# Minibinder mutations against CoA pyrophosphatase

The target was CoA pyrophosphatase from Nitrospinota.

Target sequence: MNLNLFSSRLRQNFPLVKEPASMEHSAAVMLILFPYLGRTHVLMIKRAMTLKLHKGEIAFPGGIFEDDDEHLLDTALRETQEEIDLEIPIERVMARMNPVETRTGFIVSPFVTLLDQAPDCRDSFNEDEVEEVLFIPLTPLIATQQRDVGFKREEEMYVYWYERHRIWGASAKMLHQLGELIF

Starting binder sequence: DEELERRMEEFLRYLREKGADELADAFERLLARVVAKYGNSPEFPEIITNIIEDGLDALEELQQ

Structure prediction before any mutation:
Amino acid sequence: MNLNLFSSRLRQNFPLVKEPASMEHSAAVMLILFPYLGRTHVLMIKRAMTLKLHKGEIAFPGGIFEDDDEHLLDTALRETQEEIDLEIPIERVMARMNPVETRTGFIVSPFVTLLDQAPDCRDSFNEDEVEEVLFIPLTPLIATQQRDVGFKREEEMYVYWYERHRIWGASAKMLHQLGELIF
Amino acid sequence: DEELERRMEEFLRYLREKGADELADAFERLLARVVAKYGNSPEFPEIITNIIEDGLDALEELQQ
């Protein structure tokens, strides 16, 4: 996958937007893409089994908007630092994809960061919130796309797989947007 | 175009010969989407080549 071509399409289709901080039930996540072992990877995390919500799920780093955040981008940056000890320079954040709604009624804004190299965060993450940091090869991840079995809702639902982990819900909705842009 | 079609067919056949039928099915679906969307695009050869290379890397990782 060619990150330069992807970068151009990303900027054109999903310009970076800093929105007011006043939205109720707002959250933000960071989609981090980077070259690793000669191929583009995406960073995801396995959430700690001790968490109250979404424990053990594979998700993007991120969390709920808080009073000290000025914008949802600040939420994504703060949560990424808190969860995986990764400080992303703001100039590396280049897009915001369309928000998605979670099953619990939160509106999640996905921000996209392109890095020049793999981040050094797989050994320094916050074990209270994260069980594992995953570097997932993007093309085979997107290739696993299937319709979510047993769903007959108006909204199309997809599932993705990494090894034996099922990726679904809001994370799958965001992977779908990413896959439609790249492929 | 004939050359790219041959490369896609050879790639999928190779995956299946190595016993990676699920991987082959996944990549066959992805390639079909890309052909439909980019088949007349000047970007098509590069996109297909990159997908095939990524698929071969995925096969190698699976067999370790």
């Amino acid at each position: 996958m060619n990150l330069n071509l992807f970068s151009s399409r990303l900027r054109q289709n999903f310009p970076l937007v800093k929105e007011p901080a006043s939205m109720e039930h707002s959250a933000a996540v960071m989609l981090i893409l980077f070259p690793y072992l000669g191929r583009t990877h995406v960073l995801m995390i396995k959430r700690a089994m001790t968490l109250k919500l979404h424990k053990g799920e594979i998700a993007f780093p991120g969390g709920i908007f808080e009073d000290d955040d000025e914008h949802l981008l600040d939420t994504a940056l703060r949560e990424t630092q808190e969860e995986i000890d990764l400080e992303i320079p703001i100039e590396r954040v280049m897009a915001r994809m369309n928000p998605v709604e979670t099953r619990t009624g939160f509106i999640v804004s996905p921000f996209v960061t392109l890095l020049d190299q793999a981040p050094d965060c797989r050994d320094s993450f916050n074990e209270d919130e994260v069980e594992e940091v995953l570097f997932i090869p993007l093309t085979p991840l997107i290739a696993t796309q299937q319709r979510d079995v047993g769903f007959k809702r108006e909204e199309e639902m997809y599932v993705y797989w990494y090894e034996r982990h099922r990726i679904w819900g809001a994370s799958a909705k965001m992977l779908h947007q990413l896959g439609e842009l790249i492929f | 175009d004939e050359e790219l079609e041959r490369r896609m067919e050879e790639f999928l056949r190779y995956l299946r010969e190595k016993g990676a039928d699920e991987l082959a099915d996944a990549f066959e679906r992805l390639l079909a989407r890309v052909v439909a969307k980019y088949g007349n695009s000047p970007e098509f050869p590069e996109i297909i080549t990159n997908i095939i290379e990524d698929g071969l890397d995925a096969l190698e990782e699976l067999q370790q």

All structures and binding outcomes here were computed, not measured.

Round 1. As a variant of the starting design, which was the first reference, R to K at position 33 was predicted to bind about equally well. On binder helix 2, lysine formed the same salt bridge to target E180 as arginine, suggesting that either positive side chain could serve. The mutation was not kept.

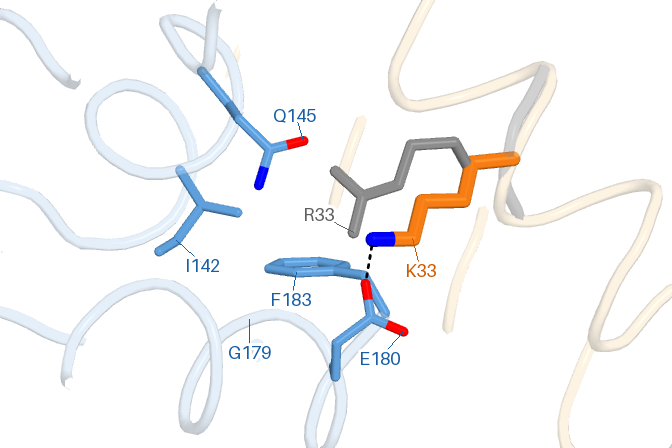
R to K at position 33, with the old side chain gray, the new one orange, and target residues including E180 and F183 blue. The close-ups each come from a single predicted structure, whose polar contacts are dashed; the text follows the consensus of the predictions, so the two can differ.

Round 2. E to Q at position 43 with D to E at position 54 made predicted binding far worse. On helix 3, neutral Q43 reduced a salt bridge with target R9 to a hydrogen bond, while E54 retained the hydrogen bonds to target T139 and the M1 backbone. Binder Y38 also lost target R9, and binder E46 lost target N2. Weaker charge pairing or the longer acid may have been responsible, and both mutations were dropped.

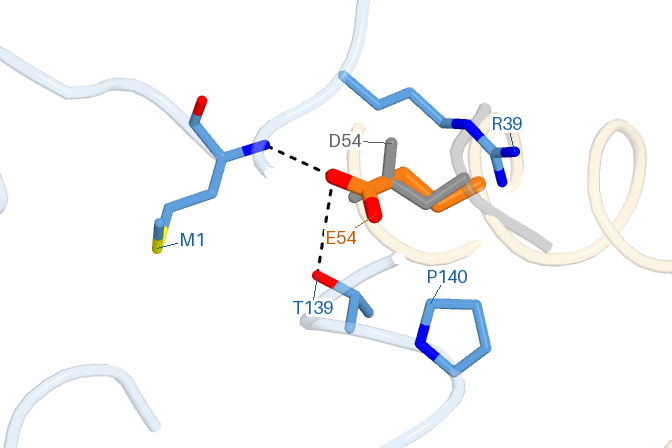
D to E at position 54, with target M1, R39, T139 and P140.

Round 3. The variant with K to Q at position 37 and I to V at position 51 was a worse predicted binder than the reference. On helix 2, Q37 kept a hydrogen bond to the target backbone at E180 but lost the one at F183. On helix 3, V51 still lay against target F183, though valine offers less nonpolar surface. Either change could have hurt, and neither was kept.

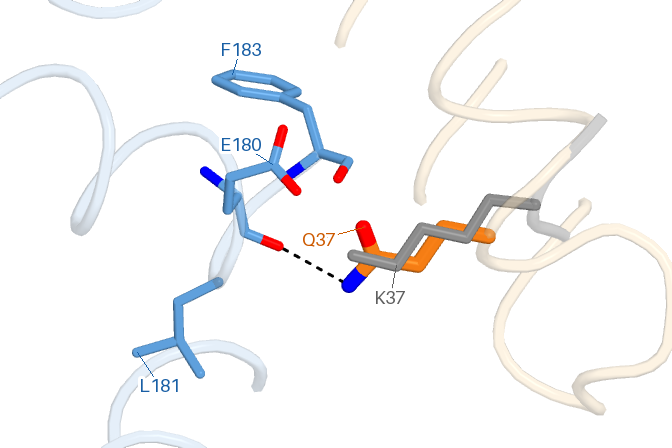
K to Q at position 37, with target E180, L181 and F183.

Round 4. With L to I at position 30 and Y to F at position 38, the binder was expected to bind far less strongly. Both sat on helix 2, where I30 still met target A143 and F183. F38 gained packing against target I182 but, lacking a hydroxyl, lost the hydrogen bond to target R9. That loss or isoleucine's different branching may have been costly, and the reference stood.

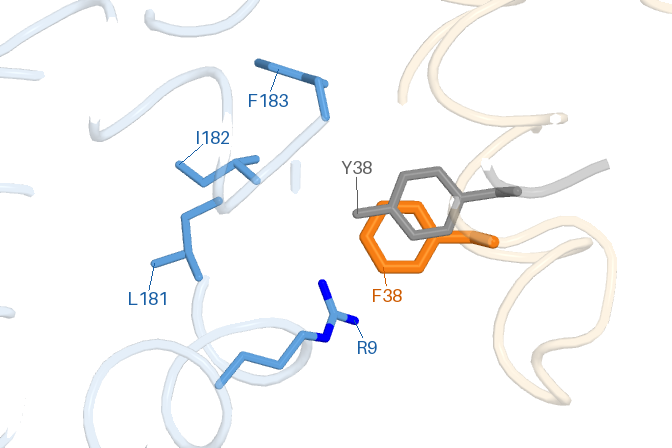
Y to F at position 38, with target R9, I182 and F183.

Round 5. Once Y to N at position 38 was introduced, the design became a tighter binder in the prediction. Tyrosine had rested against target R9 and F183 and hydrogen-bonded to R9, whereas asparagine bonded to the backbone of F183. A small polar side chain may have suited the end of the target chain better than a ring. This variant became the reference.

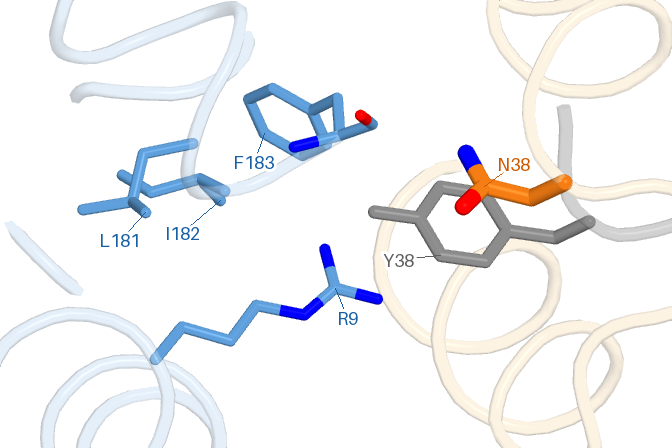
Y to N at position 38, with target R9, I182 and F183.

Round 6. As a variant of the reference, R to L at position 33 with E to Q at position 46 was a far weaker predicted binder. In this reference, binder R33 lay against target Q145, which leucine only grazed. Position 46, on helix 3, had no lasting target contact before or after. Each mutation removed a charge, but the contacts did not explain so large a drop. Both were discarded.

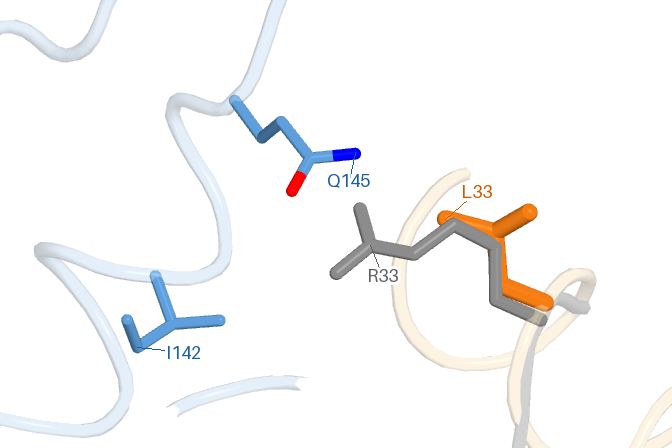
R to L at position 33, with target I142 and Q145.

Round 7. A to N at position 26 with N to G at position 50 improved predicted binding. On helix 2, the larger N26 kept alanine's contact with target A143 and also reached T144. On helix 3, G50 gave up only a glancing contact with target N2. The added packing may have helped, although neither mutation was tested alone. Both entered the reference.

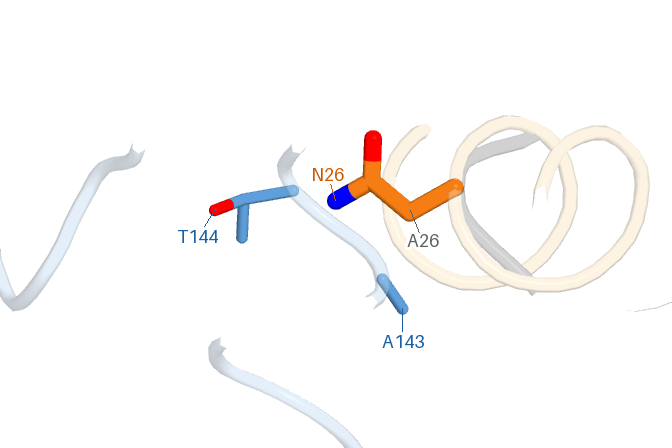
A to N at position 26, with target A143 and T144.

Round 8. The variant with A to D at position 58 was a worse predicted binder than the reference. This helix 3 residue stayed against target P140 and gained a salt bridge to target R39, which binder D54 also engaged. The cost of stripping water from a charge beside nonpolar proline may have outweighed the new contacts. Alanine was retained.

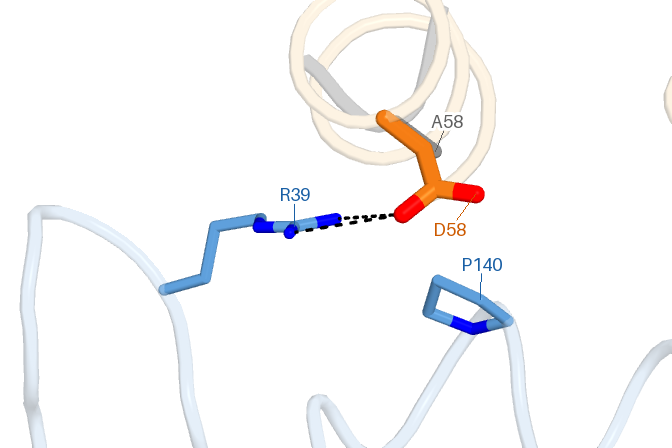
A to D at position 58, with target R39 and P140.

Round 9. With D to Q at position 57, the binder was expected to bind about as strongly as before. On helix 3, glutamine rested against target R39 as aspartate had, and added a hydrogen bond to the backbone of target L37. That bond may have merely replaced one to water. The reference was unchanged.

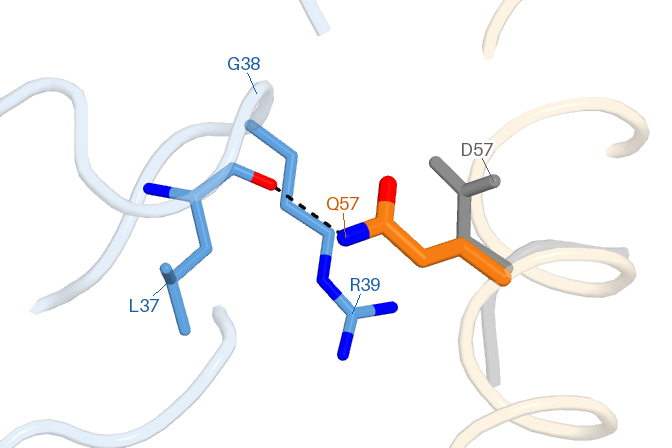
D to Q at position 57, with target L37, G38 and R39.

Round 10. Once V to A at position 34 and D to A at position 57 were introduced, the modelled binding became tighter. On helix 2, A34 gave up most of valine's contact with target F183, while A57 remained against target R39. Binder R33 now met target F183 and regained its salt bridge to E180, and binder L30 reached target I142. Other contacts lapsed, including that of binder N26 with target T144. Smaller side chains may have let their neighbours settle more favorably, and both were carried forward.

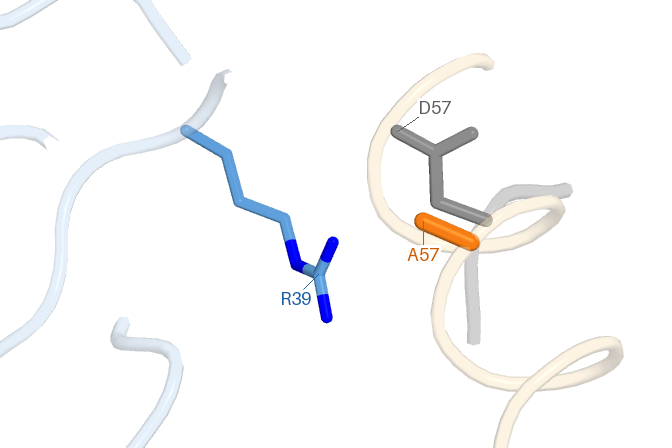
D to A at position 57, with target R39.

Round 11. As a variant of the reference, E to I at position 46 with D to L at position 54 was a far weaker predicted binder. It could not be placed reliably on the target, so its contacts were unknown. Binder E46 had only brushed target N2 and L5, whereas binder D54 had hydrogen-bonded to target T139 and the M1 backbone. Leucine's side chain cannot form those bonds, making it the likelier cause. Neither mutation was kept.

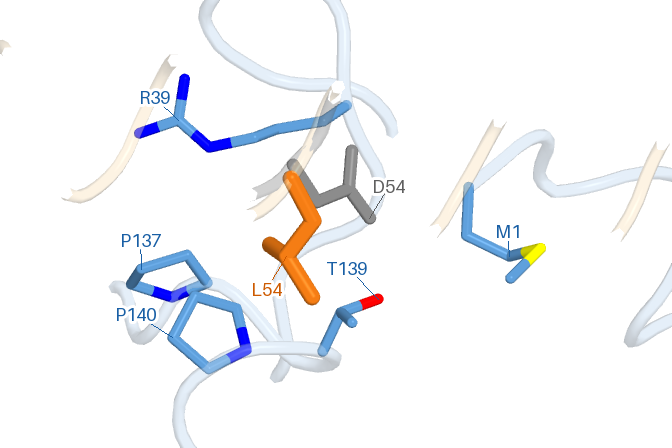
D to L at position 54, laid onto the reference pose, with target M1, R39 and T139.

Round 12. E to S at position 17 with E to K at position 61 left predicted binding about the same. Position 17, on helix 1, made no persistent target contact in either form. On helix 3, K61 lost glutamate's salt bridge to target R39 and only skimmed target P137 and Y162. Binder D54 took over the pairing with R39, which may have compensated. The reference stood.

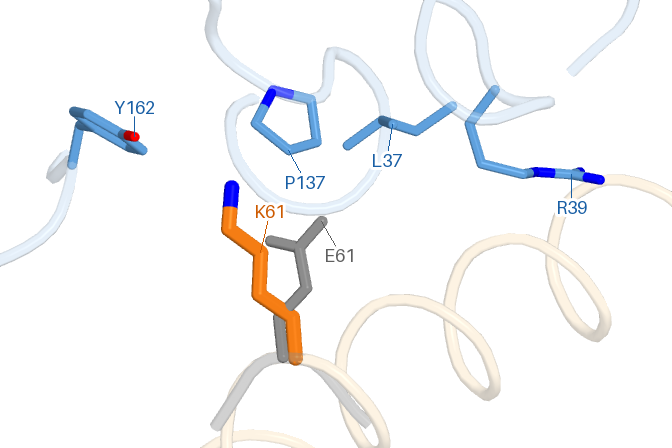
E to K at position 61, with target R39, P137 and Y162.

Round 13. The variant with L to I at position 30 and K to G at position 37 was a worse predicted binder than the reference. I30 kept target A143 and F183 but no longer reached I142. G37 lost lysine's salt bridge and backbone hydrogen bond to target E180, along with its packing against F183. Binder R33 also lost its bridge to E180, so weaker charge pairing plausibly contributed. Both mutations were dropped.

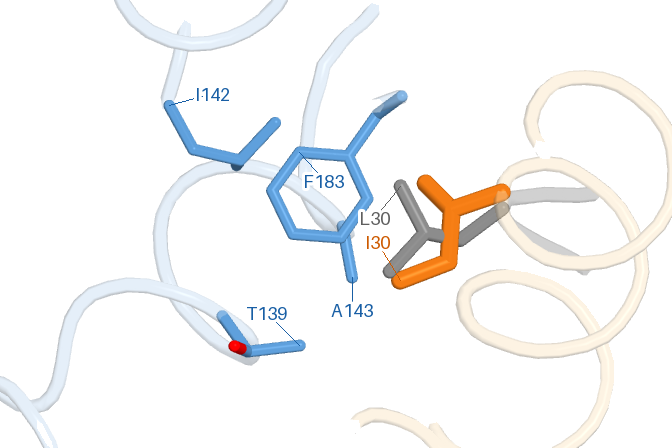
L to I at position 30, with target I142, A143 and F183.

Round 14. With N to S at position 26 and R to Y at position 33, the binder was expected to bind far less strongly. S26 still met target A143 and Y33 still met target F183, but neither binder position 33 nor K37 now formed a salt bridge with target E180. Binder L30 also lost target I142. The missing positive charge was a plausible cause, though it was not isolated. Neither mutation was kept.

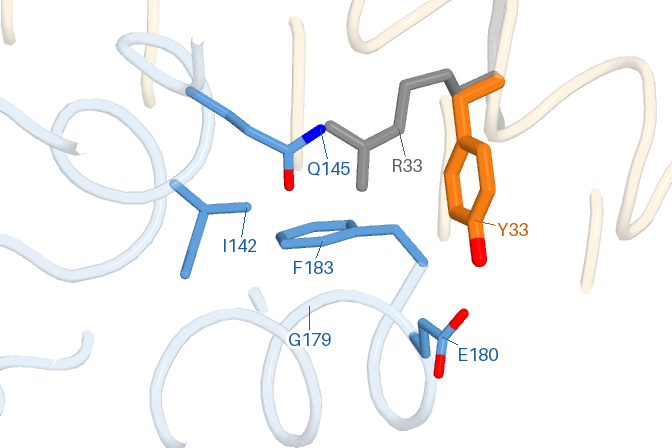
R to Y at position 33, with target I142, E180 and F183.

Round 15. Once F to V at position 27 and D to E at position 54 were introduced, the design became a far weaker predicted binder. No dependable model of the complex emerged. On helix 2, F27 had covered target T139, P140 and A143, a patch that valine was probably too small to span. The longer E54, also present in round 2, may have contributed. Both mutations were discarded.

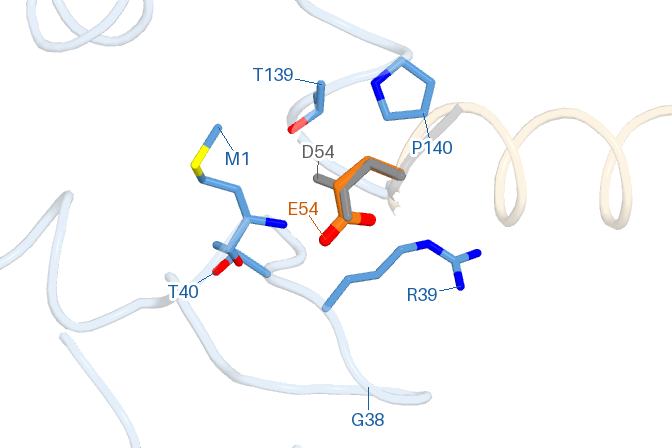
D to E at position 54, laid onto the reference pose, with target M1, R39 and T139.

The best design was the reference from round 10, predicted to bind far better than the start and modelled with a confident interface. It carried A to N at position 26, V to A at position 34, Y to N at position 38, N to G at position 50 and D to A at position 57.

Final binder sequence: DEELERRMEEFLRYLREKGADELADNFERLLARAVAKNGNSPEFPEIITGIIEDGLAALEELQQ

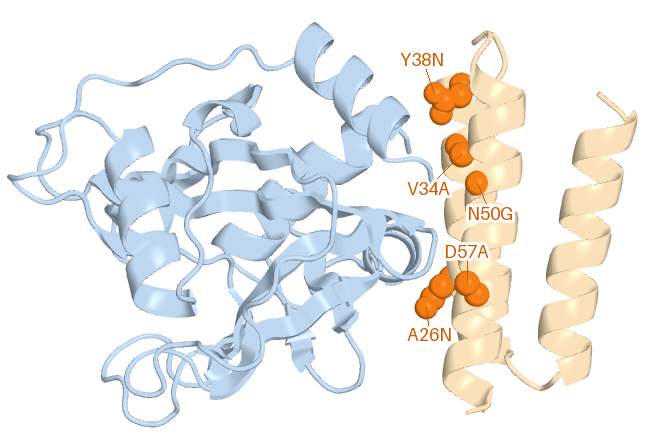
The final complex, with the target pale blue, the binder pale orange and side chains that differ from the start as orange spheres.

The predictions favored a nonpolar core on binder helices 2 and 3. F27 and L30 covered the target stretch from T139 to A143, L30 and I51 met target F183, I47 met target L5 and I182, and small A58 sat against target P140.

Around that core, they favored positive side chains at binder positions 33 and 37 facing target E180, an acid at 43 facing target R9, and aspartate at 54 bonding to target M1 and T139. Small, polar asparagine at 38, which finally bonded to target R9 and the I182 backbone, was the only gain traced to a single mutation. N26 with G50, and A34 with A57, were favored as pairs.

The predictions argued against aspartate at 58, despite its added salt bridge. Less certainly, because these mutations came in pairs, they also argued against shrinking F27, placing isoleucine at 30, replacing D54, or removing the charge at 33, 37 or 43.